# Fitting a minibinder to a bacterial phosphatidylethanolamine-binding protein

How do you grip a surface where aromatic rings lie among charges of both signs? The rings invite burial, while the charges need water or a partner. That was the problem posed by a site made mostly of loops on our target, a bacterial phosphatidylethanolamine-binding protein.

The target: MAFTISSTSFRNGADIPKKFTCDGADVSPEFSWTEPPVGTQSFALIADDPDAHAGTWTHWILFDVPSATTSLPEGVSKIDELPGGERQGRNDFRKIGYNGPCPPPGKPHRYSFKLYALNGKLNLKPGASNQEVEQAMQGHILGKTEWVGRYKR

The starting binder, 85 residues long: RSYYEVDSNGDEYAFDPNDPEDREFLIRVIREYSEEKGADYDELLSKLSSADVFKRNDYYLMVLDQHVIVFKLDENGNIYFLPGP

Predicted structure:
């Protein structure tokens, strides 16, 4: 058994339903995970599109998720700080929280939901950028797990 | 925010949609984009005042809510559109 993220909204590598995209309600999918590494003190989640033409496009930044947390509900509120002390960064749409897939018409893009188990909290302010979160995680990552969806318009 | 600084991702703020000269140029970008791509000019224009317009690598990115217009400028100021993210 290994540190593993999953979603019931779509199979790993499969199409992301319109509900979770700019063509629908644009809300985050539900996720759950199991078997976090021993010593985990927090989680971070970064969702991005590596296929974006202008370079990797960040869709969701979530950090300081408590170590006891094992799931995220569908439609995480798009606010700076969640009730459990989780914080959200500013995605590349320049917004707090989740923005779903919205690729140009054509070939499908991949959307990677990466969950990191960390040996401490980042304690960054809400609105932190992807670069700030990635930099703060350096040297603190105990494990990483990934779920991938696809979407085309 | 400062339009002559890079942000925390290292992206340069390129144009201020609330500066009159920049706004005039950005309206031209939206008009040309709408003509070339068949997008709704009035809808995009309605989002301009709250847009972020920054440079990442060699691309200009105008973020209009969920719409992202990606373009380059040549030395003569001609606009070339690229696929969005």
């Amino acid at each position: 058994m290994a540190f593993t993220i999953s979603s019931t909204s779509f199979r790993n590598g499969a199409d992301i339903p319109k509900k979770f995209t700019c063509d629908g309600a644009d809300v985050s999918p539900e996720f759950s995970w199991t078997e976090p590494p021993v010593g985990t003190q927090s989680f971070a989640l970064i969702a991005d599109d590596p296929d974006a033409h202008a370079g990797t496009w960040t869709h969701w930044i979530l950090f300081d998720v408590p170590s006891a947390t094992t799931s995220l509900p569908e439609g995480v509120s798009k606010i700076d700080e969640l009730p459990g002390g989780e914080r959200q960064g500013r995605n590349d749409f320049r917004k707090i929280g989740y923005n779903g897939p919205c690729p140009p018409p054509g070939k499908p893009h991949r959307y990677s939901f990466k969950l990191y188990a960390l040996n401490g909290k980042l304690n960054l302010k809400p609105g932190a950028s992807n670069q700030e979160v990635e930099q703060a995680m350096q040297g603190h990552i105990l494990g990483k797990t990934e779920w991938v969806g696809r979407y085309k318009r | 925010r400062s339009y002559y600084e890079v942000d925390s991702n290292g992206d340069e703020y390129a144009f201020d949609p609330n500066d009159p000269e920049d706004r005039e140029f950005l309206i031209r970008v939206i008009r040309e984009y709408s003509e070339e791509k068949g997008a709704d000019y009035d809808e995009l224009l309605s989002k301009l005042s709250s847009a972020d317009v920054f440079k990442r690598n060699d691309y200009y990115l105008m973020v209009l809510d969920q719409h992202v217009i990606v373009f380059k400028l040549d030395e003569n100021g001609n606009i070339y559109f690229l696929p969005g993210p």

Every structure and change in binding here was computed, and none was checked by measurement.

At the start, the binder's Leu61, Val63, Val68 and Pro85 covered the target's aromatic pair, Trp57 and Phe93. Binder Phe54 lay against target Arg94, which formed salt bridges with binder Asp7 and Asp52. Binder Arg56 and Asp65 paired with target Asp92 and Lys95, respectively.

A script chose the swaps. Each trial was built on, and compared with, the best design so far, which we'll call the baseline.

## 1. Pro85Ala

Predicted affinity for the Pro85Ala variant fell sharply. Proline, the binder's last residue, had rested on target Trp57. Alanine kept that contact and added backbone hydrogen bonds to target His59, Cys102 and Tyr111, but binder Ser8 let go of target Ser129 and Glu132. Proline's rigid ring may have been worth more than the new bonds, and it stayed.

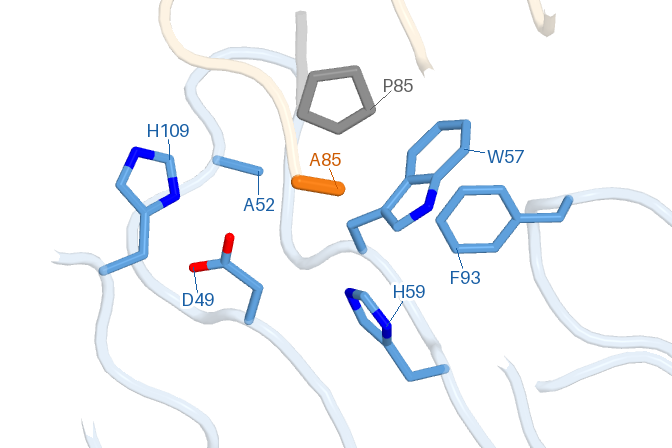
Pro85Ala, with the old side chain gray, the new one orange, and target residues including Trp57 and His59 blue. Only one of the repeated predictions is pictured each time, with dashes for its possible hydrogen bonds; only those that persist from model to model count as bonds in the text.

## 2. Asp7Thr

The computed effect of Asp7Thr, judged against the baseline, was a reduction in binding. On the first strand, aspartate had paired with target Arg94, which the neutral threonine only grazed. The missing salt bridge was the likely cost, and the swap was dropped.

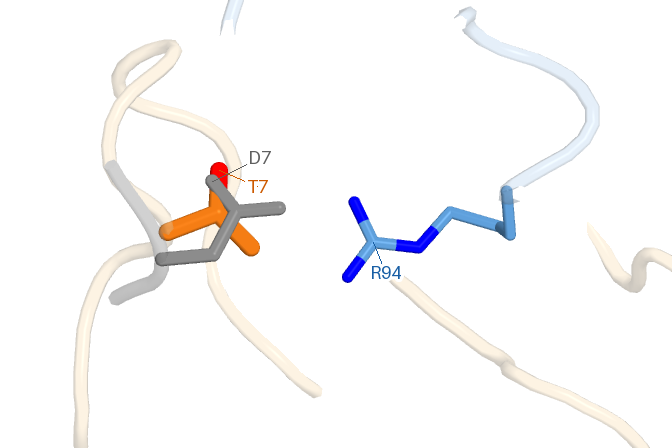
Asp7Thr beside target Arg94.

## 3. Ser8Asn, Phe54Tyr, Arg56Ala and Pro85Ile

In this binder, Ser8Asn, Phe54Tyr, Arg56Ala and Pro85Ile together greatly reduced predicted binding. All four original residues had touched the target, and alanine could not replace arginine's salt bridge to target Asp92. But the variant could not be placed reliably, so its contacts were unknown and no single swap could be blamed. The baseline stood.

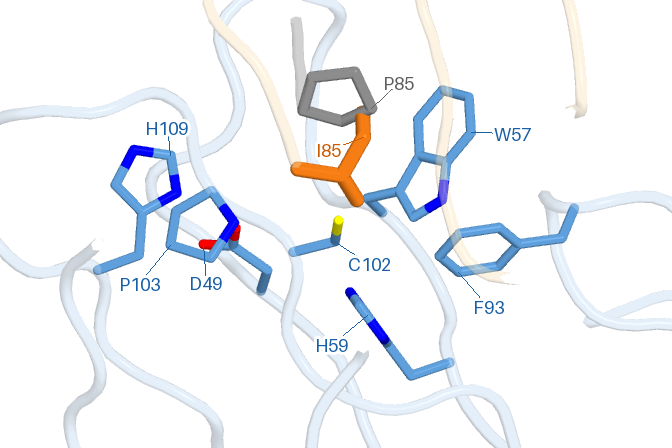
Pro85Ile near target Trp57, His59 and Phe93.

## 4. Arg56Tyr

So, Arg56Tyr versus the baseline: the variant was predicted to bind far more weakly, and was discarded. This third-strand arginine had offered a positive charge to target Asp92. Tyrosine had none, a plausible explanation, though no trustworthy complex emerged to support it.

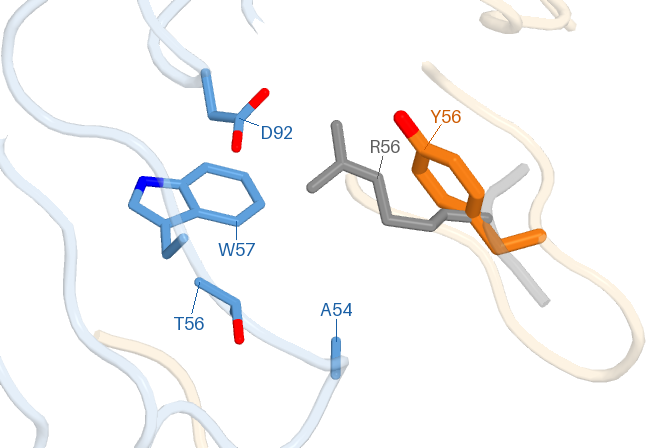
Arg56Tyr, laid onto the earlier design's pose, near target Thr56, Trp57 and Asp92.

## 5. Gly84Lys

With Gly84Lys, the complex was expected to form less readily. Glycine, in the binder's tail, had only brushed target His53 and Pro104. Lysine leaned on Pro104 and hydrogen-bonded to the backbone of target Cys102, but brought its charge near target Arg153. Repulsion, or contacts lost by binder Ser8 and Pro83, may have outweighed the gains. Glycine stayed.

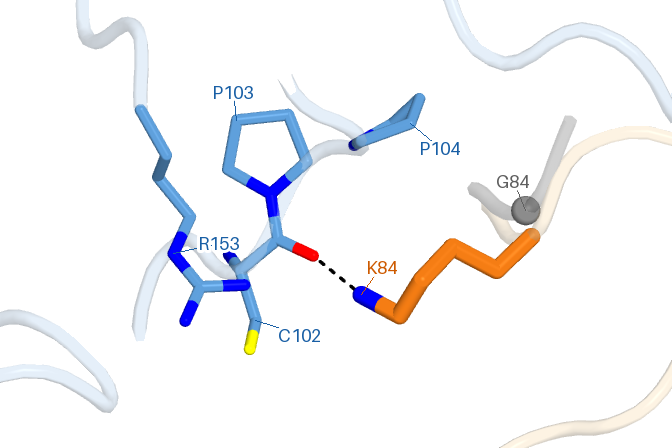
Gly84Lys with target Cys102, Pro104 and Arg153.

## 6. Gln66Arg

For the Gln66Arg variant, predicted binding improved. Glutamine, in the loop between the fourth and fifth strands, had merely skimmed the target. Arginine formed a salt bridge with target Asp26, lay against Phe93 and Asn99, and hydrogen-bonded to the backbone of Gly100. Its reach and charge apparently suited this spot. Elsewhere, binder Asp11 gained a salt bridge to target Arg94. This became the baseline.

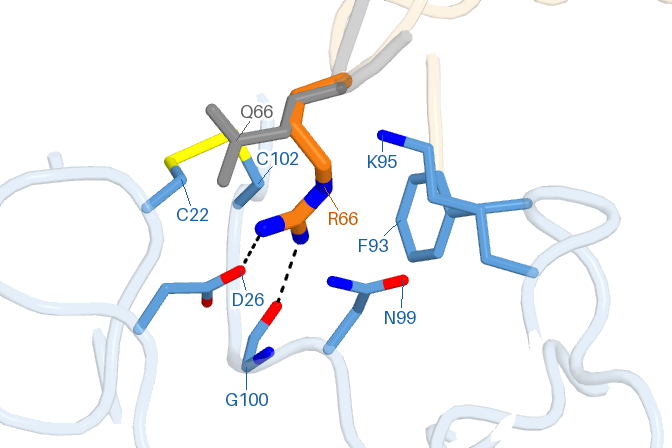
Gln66Arg among target Asp26, Phe93, Asn99 and Gly100.

## 7. Gly84Asp

Predicted affinity for the Gly84Asp variant went down, and the swap was left behind. Aspartate pressed against target Pro104, which glycine had hardly reached. With both charges now disfavored here, the tail perhaps needed glycine's small size or backbone freedom.

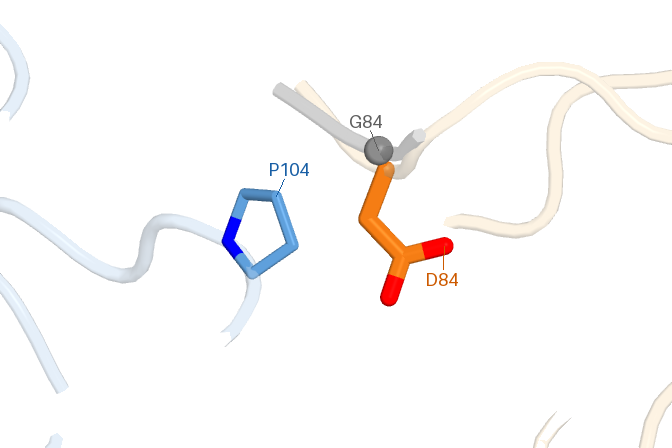
Gly84Asp beside target Pro104.

## 8. Tyr13Gln, Phe54Leu, Arg66Ile and Val68Leu

The joint effect of Tyr13Gln, Phe54Leu, Arg66Ile and Val68Leu was a reduction in modelled binding. Isoleucine gave up arginine's contacts, including the bridge to target Asp26. Binder Leu54 still met target Arg94 but no longer Trp57, Leu68 kept valine's partners, and position 13 stayed unengaged. The whole binder also shifted, further blurring the cause. None was kept.

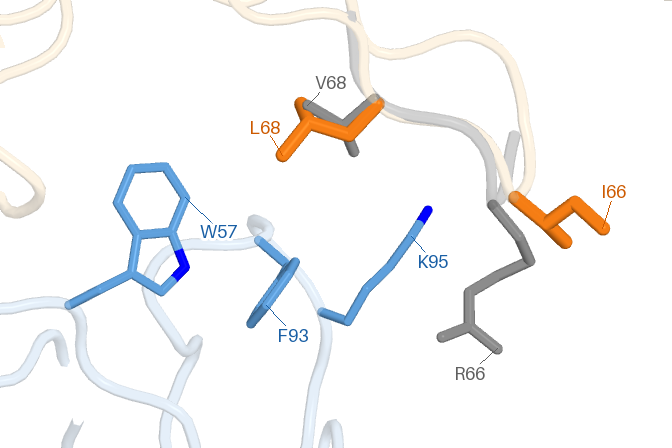
Arg66Ile and Val68Leu near target Trp57, Phe93 and Lys95, with the old binder laid onto the new pose.

## 9. Asp11Pro and Phe54Ile

In this binder, Asp11Pro with Phe54Ile cut predicted binding severely. The aspartate had paired with target Arg94, and the phenylalanine had touched both that residue and target Trp57. No dependable structure resulted. Proline might have disrupted the second strand, or the aromatic ring might have been missed. Both swaps were dropped.

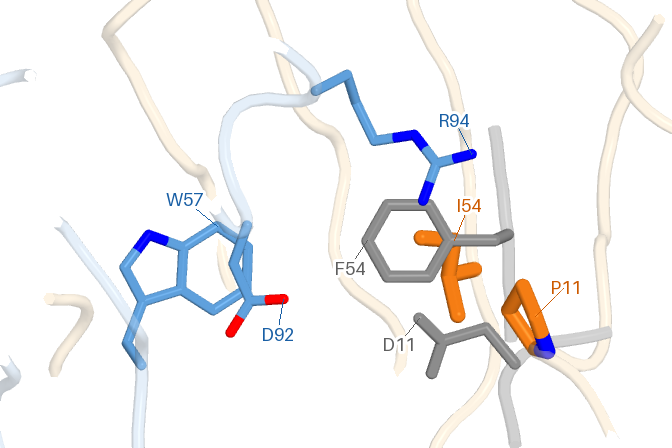
Phe54Ile and Asp11Pro with target Trp57, Asp92 and Arg94.

## 10. Leu61Met

So, Leu61Met against the baseline: computed binding was much weaker. Both side chains reached from the fourth strand to target Trp57, so that contact explained little. Farther off, binder Arg66 traded its packing against target Phe93 and Asn99 for hydrogen bonds to the backbone of Cys22 and Gly24, possibly a poor exchange. The baseline held.

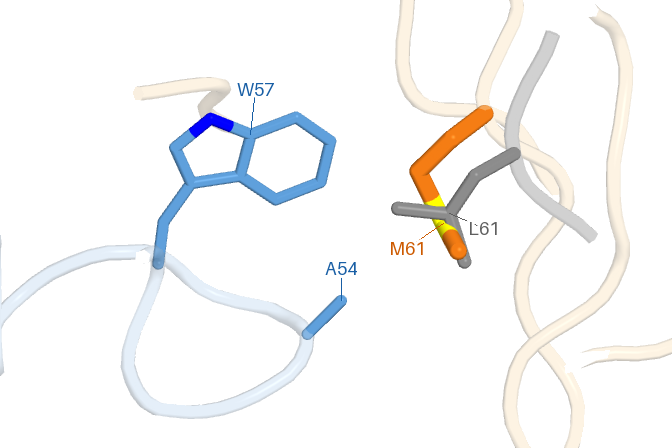
Leu61Met beside target Ala54 and Trp57.

## 11. Tyr13Phe, Asn57Ser, Leu61Lys and Arg66Lys

With Tyr13Phe, Asn57Ser, Leu61Lys and Arg66Lys, the complex was predicted to form far less readily, and its geometry was uncertain. The first two positions had made little contact. Binder Lys61 may have put a charge where leucine had covered target Trp57, and Lys66 may not have matched arginine's network around target Asp26. All four were set aside.

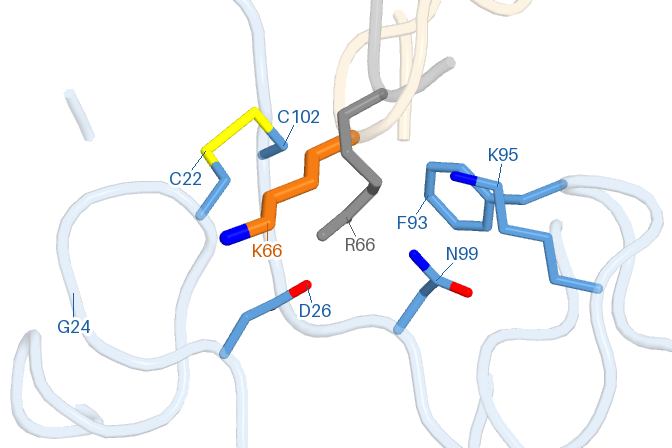
Arg66Lys among target Asp26, Phe93 and Asn99.

## 12. Ser8Leu and Pro85Val

For the variant with Ser8Leu and Pro85Val, modelled binding deteriorated badly. Leucine lost the loop serine's hydrogen bonds to target Ser129. Valine kept proline's contact with target Trp57 and added Phe93, while binder Arg66 came away from target Phe93 and Asn99. Either swap could have done the damage, and neither was retained.

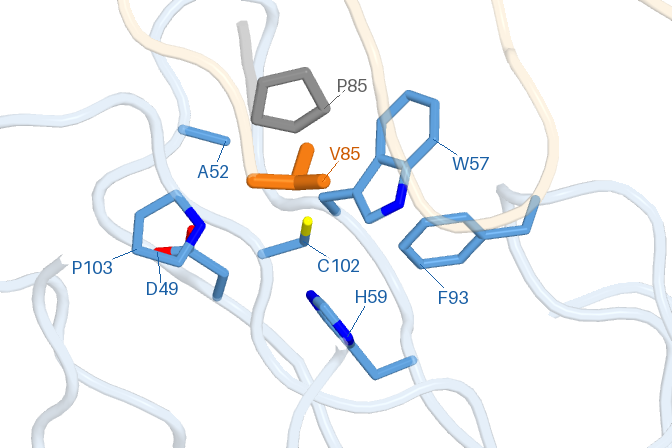
Pro85Val near target Trp57, His59 and Phe93.

## 13. Glu12Ile

Predicted affinity for the Glu12Ile variant went up, making it the baseline. Neither residue at this second-strand position made lasting contact with the target, so the interface offered no explanation. Isoleucine, a beta-branched residue, favors strands and might have steadied the binder's sheet.

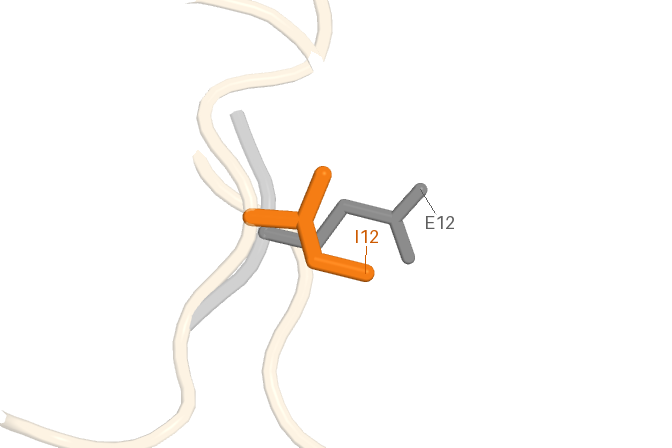
Glu12Ile, with no target residue close enough to draw.

## 14. Asp52Asn, Phe54Trp, Arg56Leu and Gly84Glu

The effect of Asp52Asn, Phe54Trp, Arg56Leu and Gly84Glu was a large reduction in predicted binding. The first three altered the strand facing target Trp57, Asp92 and Arg94, and the fourth put a charge in the tail. Losing binder Arg56 was again a suspect, but without a credible bound arrangement that remained a guess. The baseline was unchanged.

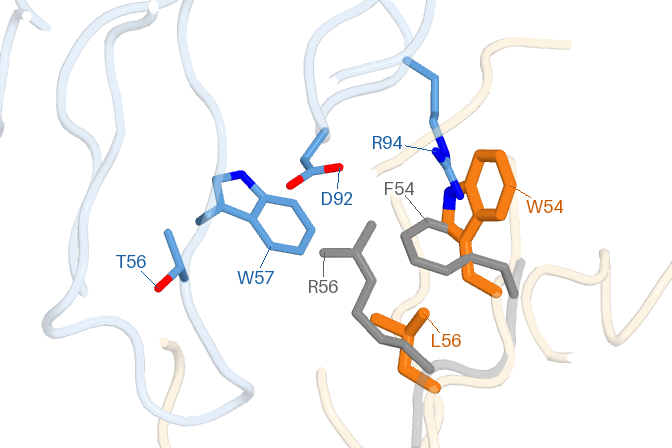
Arg56Leu and Phe54Trp, laid onto the earlier design's pose, near target Trp57, Asp92 and Arg94.

## 15. Leu61His and Leu82Tyr

In this binder, Leu61His with Leu82Tyr boosted predicted binding, and both were carried forward. Histidine took over leucine's contact with target Trp57. On the sixth strand, tyrosine reached target His53, where leucine had found no steady partner. Binder Tyr59 also gained a hydrogen bond to His53, and binder Asn57 one to the backbone of target Ala54. Rings meeting rings may have helped, though neither swap was tested alone.

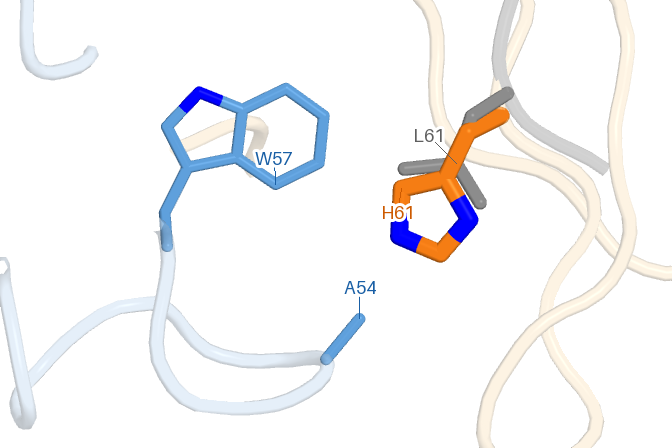
Leu61His beside target Ala54 and Trp57.

## 16. Arg28Glu

So, Arg28Glu versus the baseline: the two were predicted to bind about equally. This position on the binder's helix had no sustained target contact with either charge, which probably explained the indifference. The swap was not adopted.

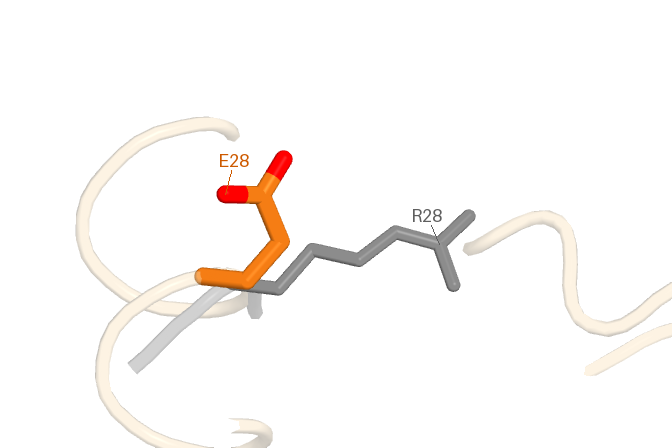
Arg28Glu, with no target residue near enough to show.

## 17. Ser2Arg, Phe15Tyr, Asp52Ala and Lys55Val

With Ser2Arg, Phe15Tyr, Asp52Ala and Lys55Val, the complex was expected to form more readily, and all four entered the baseline. Only position 52 had engaged the target, and alanine actually loosened its contact with target Arg94. Binder Arg56 gained a hydrogen bond to the backbone of target Thr56, while binder Ser8 lost one to target Ser129. These contacts did not clearly account for the gain.

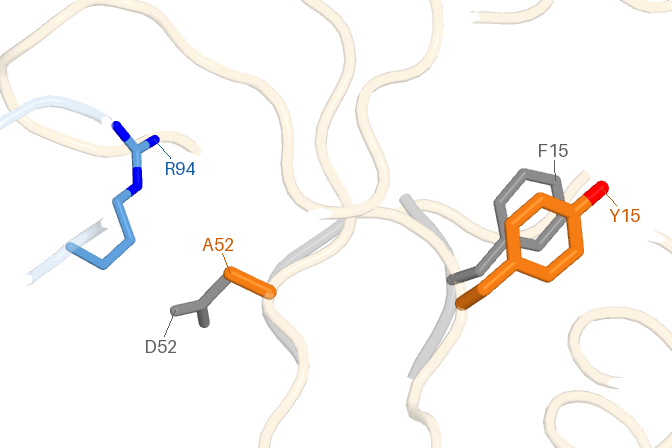
Asp52Ala and Phe15Tyr with target Arg94.

## 18. Asn9Asp and Phe54Tyr

For the variant with Asn9Asp and Phe54Tyr, computed binding deteriorated steeply. The new loop aspartate gained a salt bridge to target Arg94 but sat near the negative Asp92. Tyrosine hydrogen-bonded to the backbone of target Asp92 and lost phenylalanine's contact with target Trp57. Repulsion, lost packing or both may have outweighed the new bonds, and the pair was rejected.

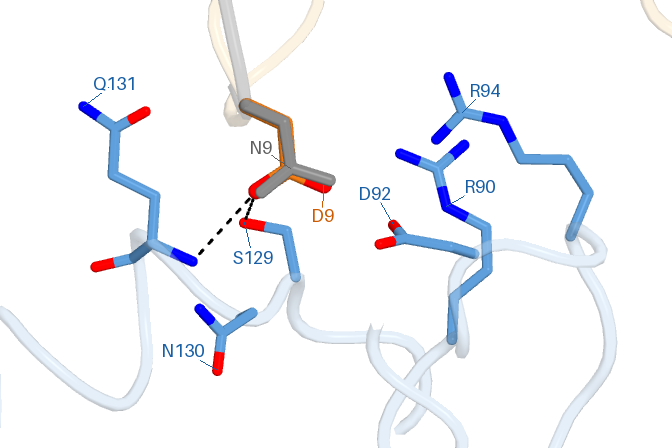
Asn9Asp among target Asp92, Arg94, Ser129 and Gln131.

## 19. Ser8Thr and Tyr13Leu

Predicted affinity for the variant with Ser8Thr and Tyr13Leu stayed about the same. Threonine kept serine's hydroxyl and its link to target Ser129, adding hydrogen bonds to target Gln131 and Glu132. Leucine lost a hydrogen bond that tyrosine had by then formed with target Arg94. Gain and loss may have cancelled, and the baseline remained.

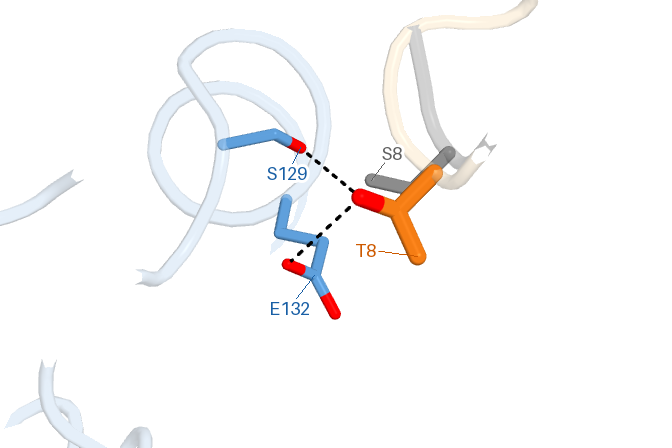
Ser8Thr beside target Ser129 and Glu132.

## What the predictions favored

The best design overall came from trial 17: RRYYEVDSNGDIYAYDPNDPEDREFLIRVIREYSEEKGADYDELLSKLSSAAVFVRNDYYHMVLDRHVIVFKLDENGNIYFYPGP

It carried Ser2Arg, Glu12Ile, Phe15Tyr, Asp52Ala, Lys55Val, Leu61His, Gln66Arg and Leu82Tyr. Its predicted binding was far better than the starting design's, and its interface was modelled with confidence.

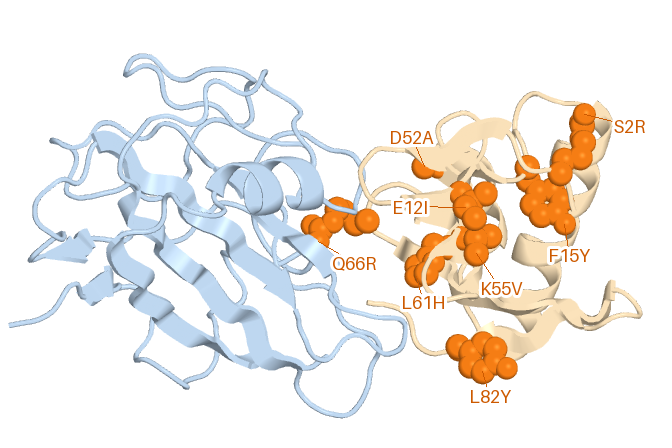
The whole final complex, with the target pale blue, the binder pale orange, and side chains that differ from the start as orange spheres.

So what did this target want? First, the predictions favored close cover for its rings. Binder Phe54, His61, Val63, Val68 and Pro85 lay over target Trp57, with the valines also reaching Phe93, while binder Tyr59 and Tyr82 met target His53. Shape seemed to matter beyond hydrophobicity, since methionine at binder position 61 fared far worse than leucine.

Second, they favored matched charges: binder arginines at 66 and 56 for target Asp26 and Asp92, aspartates at 7 and 11 for target Arg94, and an aspartate at 65, never varied, for target Lys95. Small, neutral, polar residues at binder positions 8 and 9 served the stretch around target Ser129.

And they argued against removing the binder's charges at 7, 56 or 66, charging Gly84, or replacing Pro85. Every variant lacking Phe54 also fell behind, though always with other swaps present. Extra hydrogen bonds were no guarantee of better predicted binding when existing packing was given up along the way.